The target is ribonuclease VapC from Actinomyces. The binding site is a hydrophobic patch formed by strands and a helix, bordered by loops and an acidic rim.

Target sequence: MIYYVDTSFLLLALLDQEGRAEAERVLQEGADEEALVSSALLEVELKQVASRAGLPGPAIDNALAEVELFSVDMVLREAGIVPGPIKTLDAVHVATAMALDSPLAPVAVLTHDRQMAACVRRCGLEVVDVAGNH

Starting nanobody sequence: QVQLQESGGGLVQAGGSLRLSCAASGRIFRLFNAGWYRQAPGKERELVATIGVFDETYYADSVRGRFTIARDNAKNTVYLQMNSLNPEDTAVYYCNAESARRRSPGGDTYWGQGTQVTVSS

Predicted starting complex, target first:
Amino acid sequence: MIYYVDTSFLLLALLDQEGRAEAERVLQEGADEEALVSSALLEVELKQVASRAGLPGPAIDNALAEVELFSVDMVLREAGIVPGPIKTLDAVHVATAMALDSPLAPVAVLTHDRQMAACVRRCGLEVVDVAGNH
Amino acid sequence: QVQLQESGGGLVQAGGSLRLSCAASGRIFRLFNAGWYRQAPGKERELVATIGVFDETYYADSVRGRFTIARDNAKNTVYLQMNSLNPEDTAVYYCNAESARRRSPGGDTYWGQGTQVTVSS
């Protein structure tokens, strides 16, 4: 299983929010298998959020060190046809996740964002979130 | 660890074709860049072709238009289709896998044992 993480899920582990322990466990499972992945957009998004929230740079660098980041350029065409509703940058995440998906190594998308989760399911990929998604 | 096994080498006449296969096992191969290298007697090992995680391809000038690299992620296998072979293509061909992880310096490159390709006149 390849775990594709977005910013919303990663922030659960970085901030003192409900579901932090469960998010850390899932992220650690993906990292231990060398199968925790995302788009290069994740680094930009995470650093922008961290700047606004006052998170220390070393915490961001440590979180990103466990994640394999893939090029945006290779999926831009596919991102444009991701079925909506979806935000433009989130469409890049979905397109990247779809491009990594395969029968022998299926992708699960780790997200805490409801619009992202709905789009990922429309595209036929598995969604993983923490217990707060009743 | 990734284990790589090449097959499909052999003897072929000039102008002929061969298809090399590289079967991978072990860690998640889907996340690896793959390639073919070759080494002729008395020469350095040289790059022939690569294929990235998103199927982006590169070919050495000497093989462009004659060779095609492809991957089948349902089988963890990379192929090199070699057409219009000439005697200068004679070499041992090696499969390579390299982690796409940019934060894993060194030690994440794997090689097969090689398969002999011989092209006669």

Numbering is sequential along each chain, without an antibody scheme. All structures, and all verdicts on whether binding rises, falls or holds, are computed rather than measured.

The starting binder, our first baseline, covers the patch with Ile28, Arg30 and Leu31 of CDR1, Val53 and Phe54 of CDR2, and Ala100 of CDR3. Its Arg27 and Arg101 form salt bridges with target Glu34 and Glu68, respectively. Each round mutates the baseline, which is replaced only when a variant is predicted to beat it.

Q: What does L31N/R101T do?

A: It is predicted to be very harmful. Binder Leu31 rests against target Ile2, Val37 and Phe70, while Arg101 pairs with target Glu68. The variant cannot be placed reliably, perhaps because it gives up both hydrophobic contact and charge pairing.

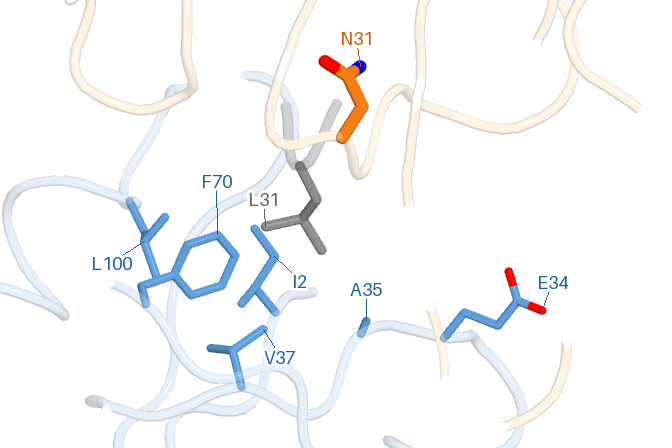
L31N is shown near target Ile2, Val37 and Phe70, with the old side chain gray, the new one orange and target residues blue. Each close-up shows one of several predicted models, with close polar atoms joined by dashes; some don't hold up in repeat predictions, and the text doesn't count them.

Q: How does V53G/E56S fare?

A: This is expected to be a much weaker binder, and its pose is uncertain. Glycine removes the side chain lying against target Phe70 and may loosen CDR2. Binder Glu56 only grazes target Met74, though its loss could also matter.

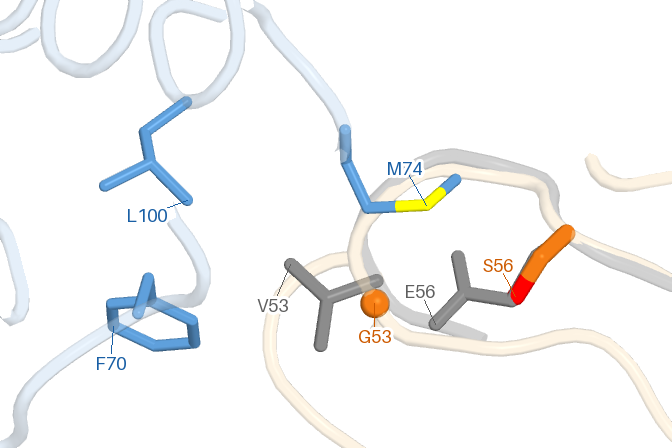
V53G/E56S is shown beside target Phe70 and Met74.

Q: What about I28V/R103F?

A: The pair is predicted to be harmful. Valine shortens a side chain touching target Ile2, and phenylalanine removes a positive charge near target Ala65, on the acidic rim. No dependable pose emerges to show which matters.

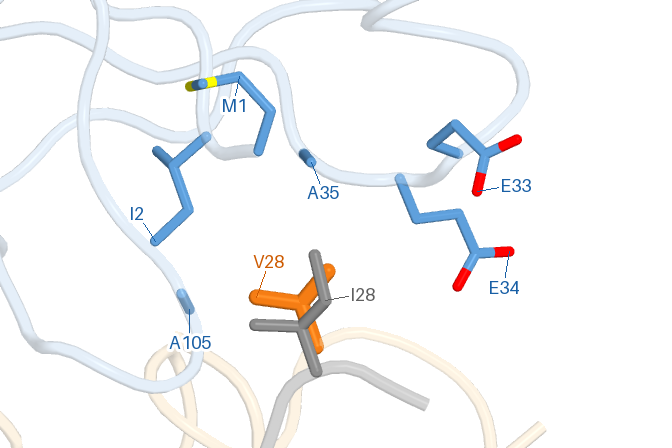
I28V is shown near target Ile2 and Ala35.

Q: And I28F/R103G?

A: A much weaker binder is expected, with no clear placement. Phenylalanine may fit poorly where binder Ile28 meets target Ile2, or glycine may leave CDR3 too flexible.

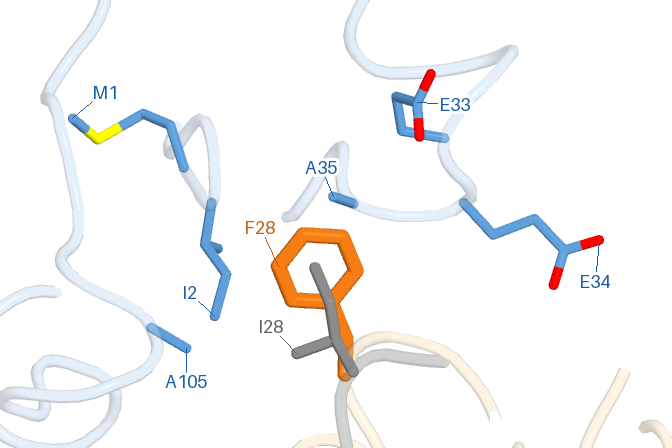
I28F is shown near target Ile2 and Ala35.

Q: What follows from V53S/F54L?

A: These mutations are predicted to be very harmful. Both original residues contact target Phe70, and binder Phe54 also reaches target Met74, Ala99 and Leu100. The new contacts are unresolved, but polar serine and smaller leucine probably cover this patch less well.

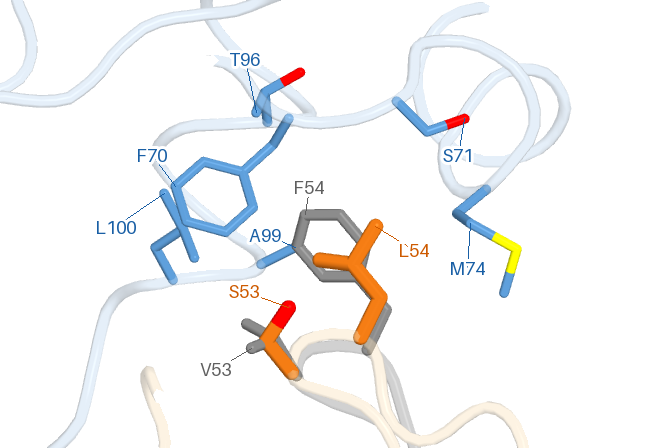
V53S/F54L is shown with target Phe70, Met74, Ala99 and Leu100.

Q: What is the effect of V53Y/A100R?

A: The variant is expected to be a far weaker binder and finds no convincing pose. Binder Val53 and Ala100 both sit against target Phe70, where larger side chains may not fit.

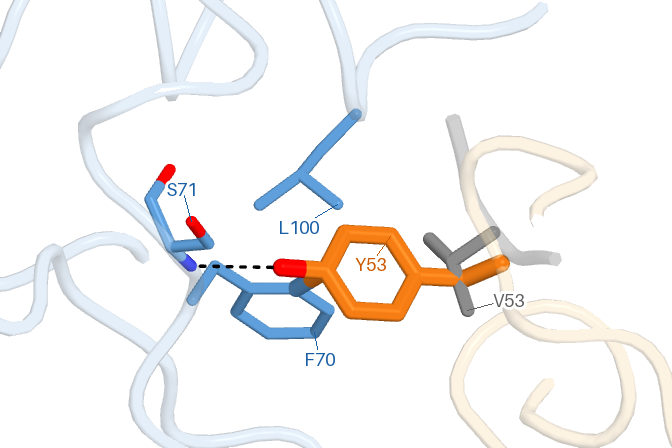
V53Y is shown beside target Phe70 and Ser71.

Q: How does I28D/R102Y compare with the baseline?

A: It is predicted to be very harmful. Aspartate puts a charge where isoleucine meets target Ile2, close to target glutamates that could repel it. Binder Arg102 has no steady contact to lose, but without a reliable pose neither mutation is cleared.

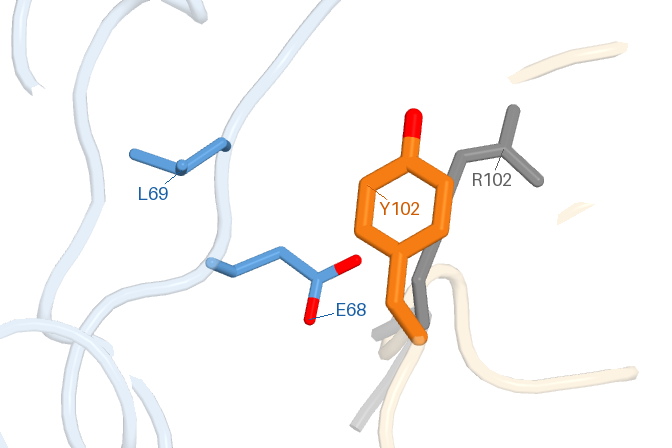
R102Y is shown near target Glu68 and Leu69.

Q: What happens with R30G/A100L?

A: A far weaker binder is expected, its position uncertain. Binder Arg30 lies against target Ile2 and Leu100 and hydrogen-bonds to the backbone of target Ala99 and Leu100. Glycine has no side chain for that job, and the new leucine may crowd target Phe70.

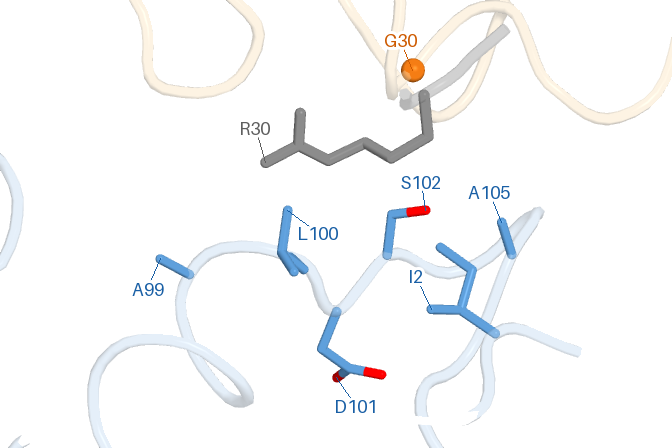
R30G is shown with target Ile2, Ala99 and Leu100.

Q: What does S99R/R102Y do?

A: It is predicted to be very helpful and becomes the baseline. Neither original residue has a steady target contact. Now binder Arg99 forms a salt bridge with target Glu68 and a hydrogen bond to the backbone of target Glu34, while Tyr102 leans on target Leu64 and Ala65.

Nearby contacts shift. Binder Arg101 moves from target Glu68 to Glu34, Arg27 loses its salt bridge, Ile28 trades target Ile2 for Ala35, and Asp108 lies near the like-charged target Glu34. A long, positive side chain at binder position 99 plausibly suits the acidic rim, although this round does not separate the mutations.

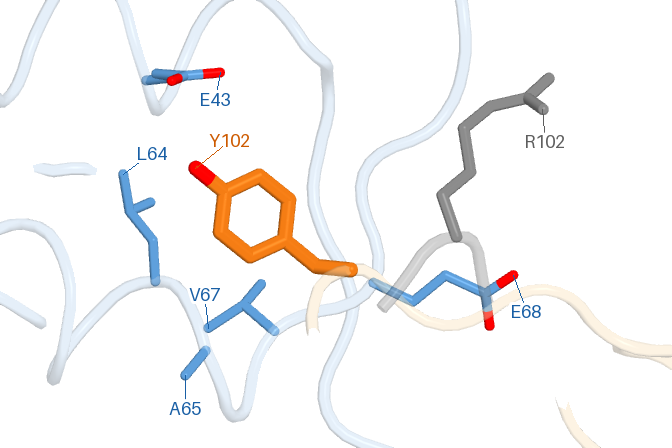
R102Y is shown beside target Leu64 and Ala65.

Q: What comes of F54Y/Y102M?

A: The pair is predicted to be harmless but no better, so the baseline stays. Binder Tyr54 keeps most of the ring's contacts, exchanges target Leu100 for Val75, and hydrogen-bonds to the backbone of target Ser71. Binder Met102 only brushes the target, suggesting that tyrosine's packing there is dispensable.

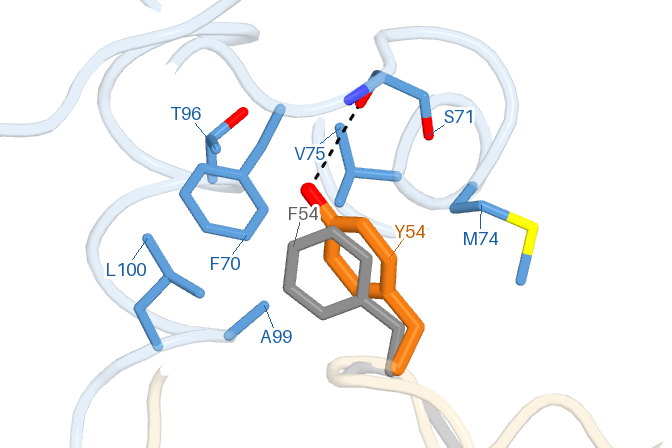
F54Y is shown with target Phe70, Ser71, Met74 and Val75.

Q: How about Y102E/D108Y?

A: An about equally strong binder is expected, and it is not carried forward. Binder Glu102 keeps contact with target Ala65 but loses Leu64. Binder Tyr108 replaces a like-charge encounter with packing and a hydrogen bond to target Glu34, which also regains its salt bridge with binder Arg27. Gains and losses may cancel.

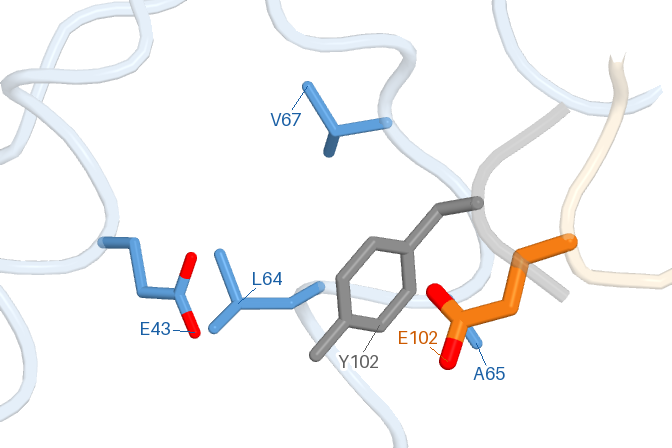
Y102E is shown near target Leu64 and Ala65.

Q: What does R30E/R103Y change?

A: It is predicted to be very harmful, leaving no trustworthy pose. Glutamate cannot donate arginine's hydrogen bonds to the backbone of target Ala99 and Leu100. Tyrosine also removes a positive charge beside target Ala65, so either could be responsible.

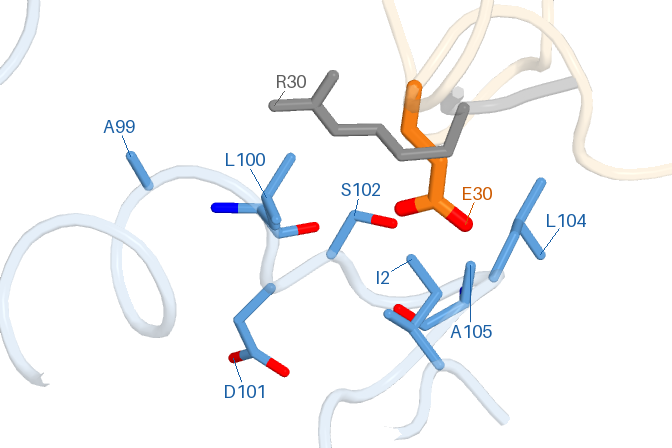
R30E is shown with target Ala99, Leu100 and Asp101.

Q: How does Y102N/R103I fare?

A: The pair is predicted to be harmful. Binder Asn102 loses tyrosine's contacts with target Leu64 and Ala65, and where binder Arg103 rests on target Ala65, Ile103 only skims that residue and target Glu66. Losing the positive charge near that glutamate may be the cost.

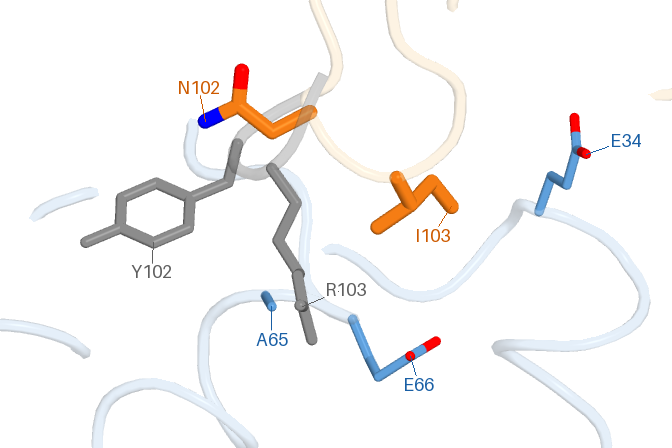
Y102N/R103I is shown near target Ala65 and Glu66.

Q: And R101F/R103M?

A: This is expected to be a much weaker binder. Binder Arg101 pairs with target Glu34, and Arg103 touches target Ala65. Their replacements cannot be located with confidence, but uncharged, greasy side chains probably suit the acidic rim poorly.

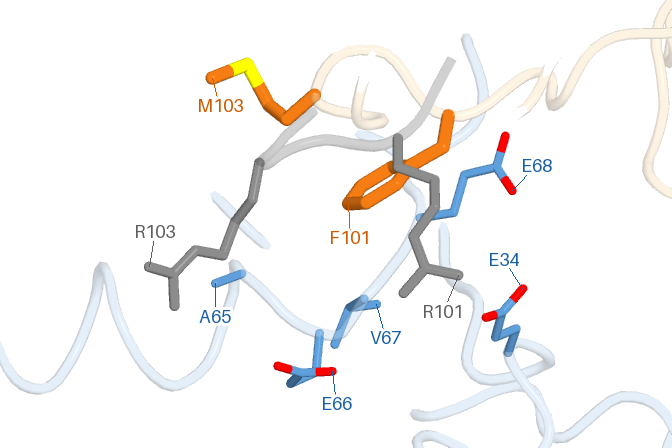
R101F/R103M is shown with target Glu34, Ala65, Glu66 and Glu68.

Q: What is the effect of I28V/Y102K?

A: A stronger binder is expected, and it becomes the baseline. The mutated residues' own contacts do not explain why: binder Val28 only grazes target Ala35 and its neighbours, and Lys102 has no steady partner. Binder Arg103, however, gains a salt bridge with target Glu66, and the extra positive charge may suit the rim.

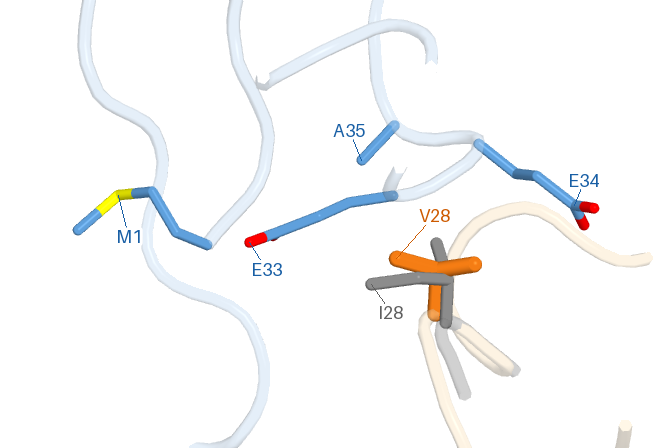
I28V is shown near target Glu33, Glu34 and Ala35.

Q: What happens with R27P/V28L?

A: The change is predicted to be harmless, with no gain, so the baseline holds. Proline gives up binder Arg27's hydrogen bond to the backbone of target Asp32. Binder Leu28 settles against target Glu34 and Ala35, perhaps compensating.

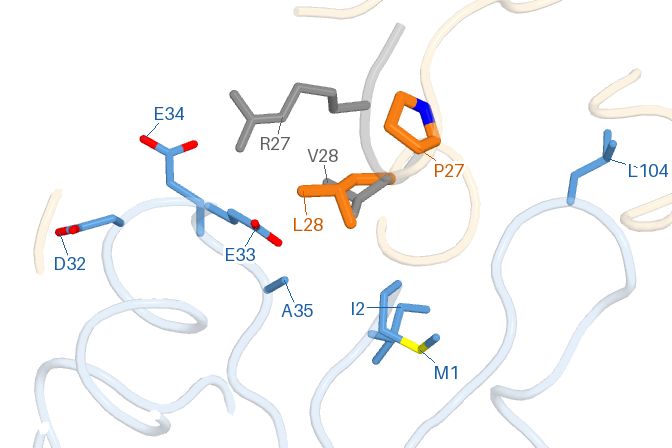
R27P/V28L is shown with target Asp32, Glu34 and Ala35.

Q: What does R27T/D108L do?

A: It is predicted to be very harmful. Binder Thr27 loses the bond to target Asp32, and Leu108 scarcely reaches target Glu34. Binder Arg30 also loses contact with target Ile2 and Ala105, as does binder Ala74 with target Pro103. Both mutated positions tolerate other replacements, so this wider loosening may matter more than the local changes.

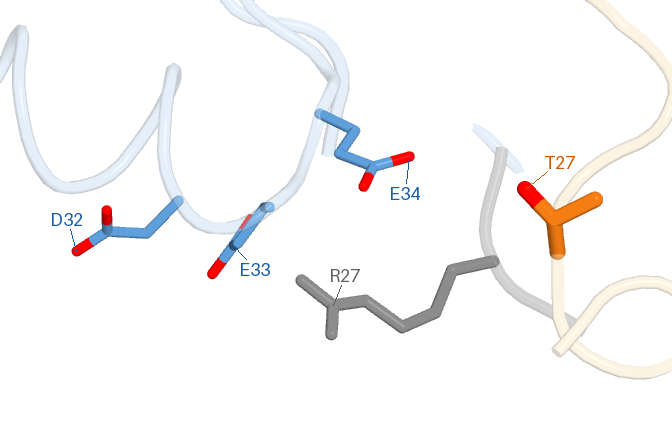
R27T is shown near target Asp32, Glu33 and Glu34.

The best design carries I28V/S99R/R102K and is expected to be a much stronger binder than the starting nanobody, with a confidently modelled interface.

Final sequence: QVQLQESGGGLVQAGGSLRLSCAASGRVFRLFNAGWYRQAPGKERELVATIGVFDETYYADSVRGRFTIARDNAKNTVYLQMNSLNPEDTAVYYCNAERARKRSPGGDTYWGQGTQVTVSS

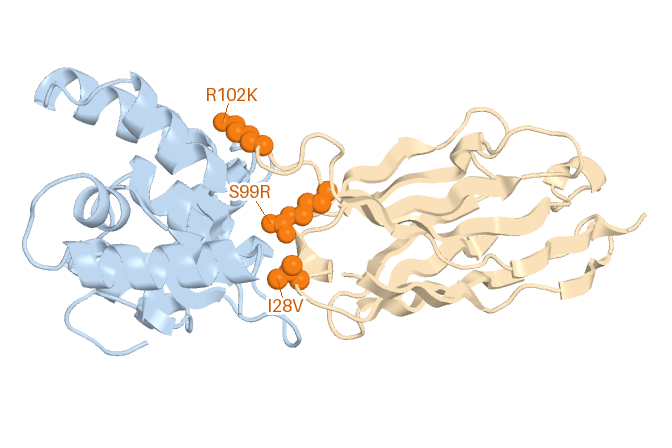
The final complex is shown with the target pale blue, the binder pale orange and the side chains changed by I28V/S99R/R102K as orange spheres.

The predictions favor a binder that covers the hydrophobic patch and meets the acidic rim with positive charge, though paired mutations leave each residue's role an inference. On the patch, they favor binder Arg30 for backbone hydrogen bonds, hydrophobic Leu31, compact Val53 and Ala100 around target Phe70, and an aromatic ring at binder position 54. On the rim, they favor binder Arg99, Arg101 and Arg103, paired with target Glu68, Glu34 and Glu66. Binder positions 27, 28, 102 and 108 accept some variety, depending on the accompanying mutation. The predictions argue against removing the interface arginines at 30, 101 and 103, putting glycine or small polar residues on the patch, and crowding target Phe70.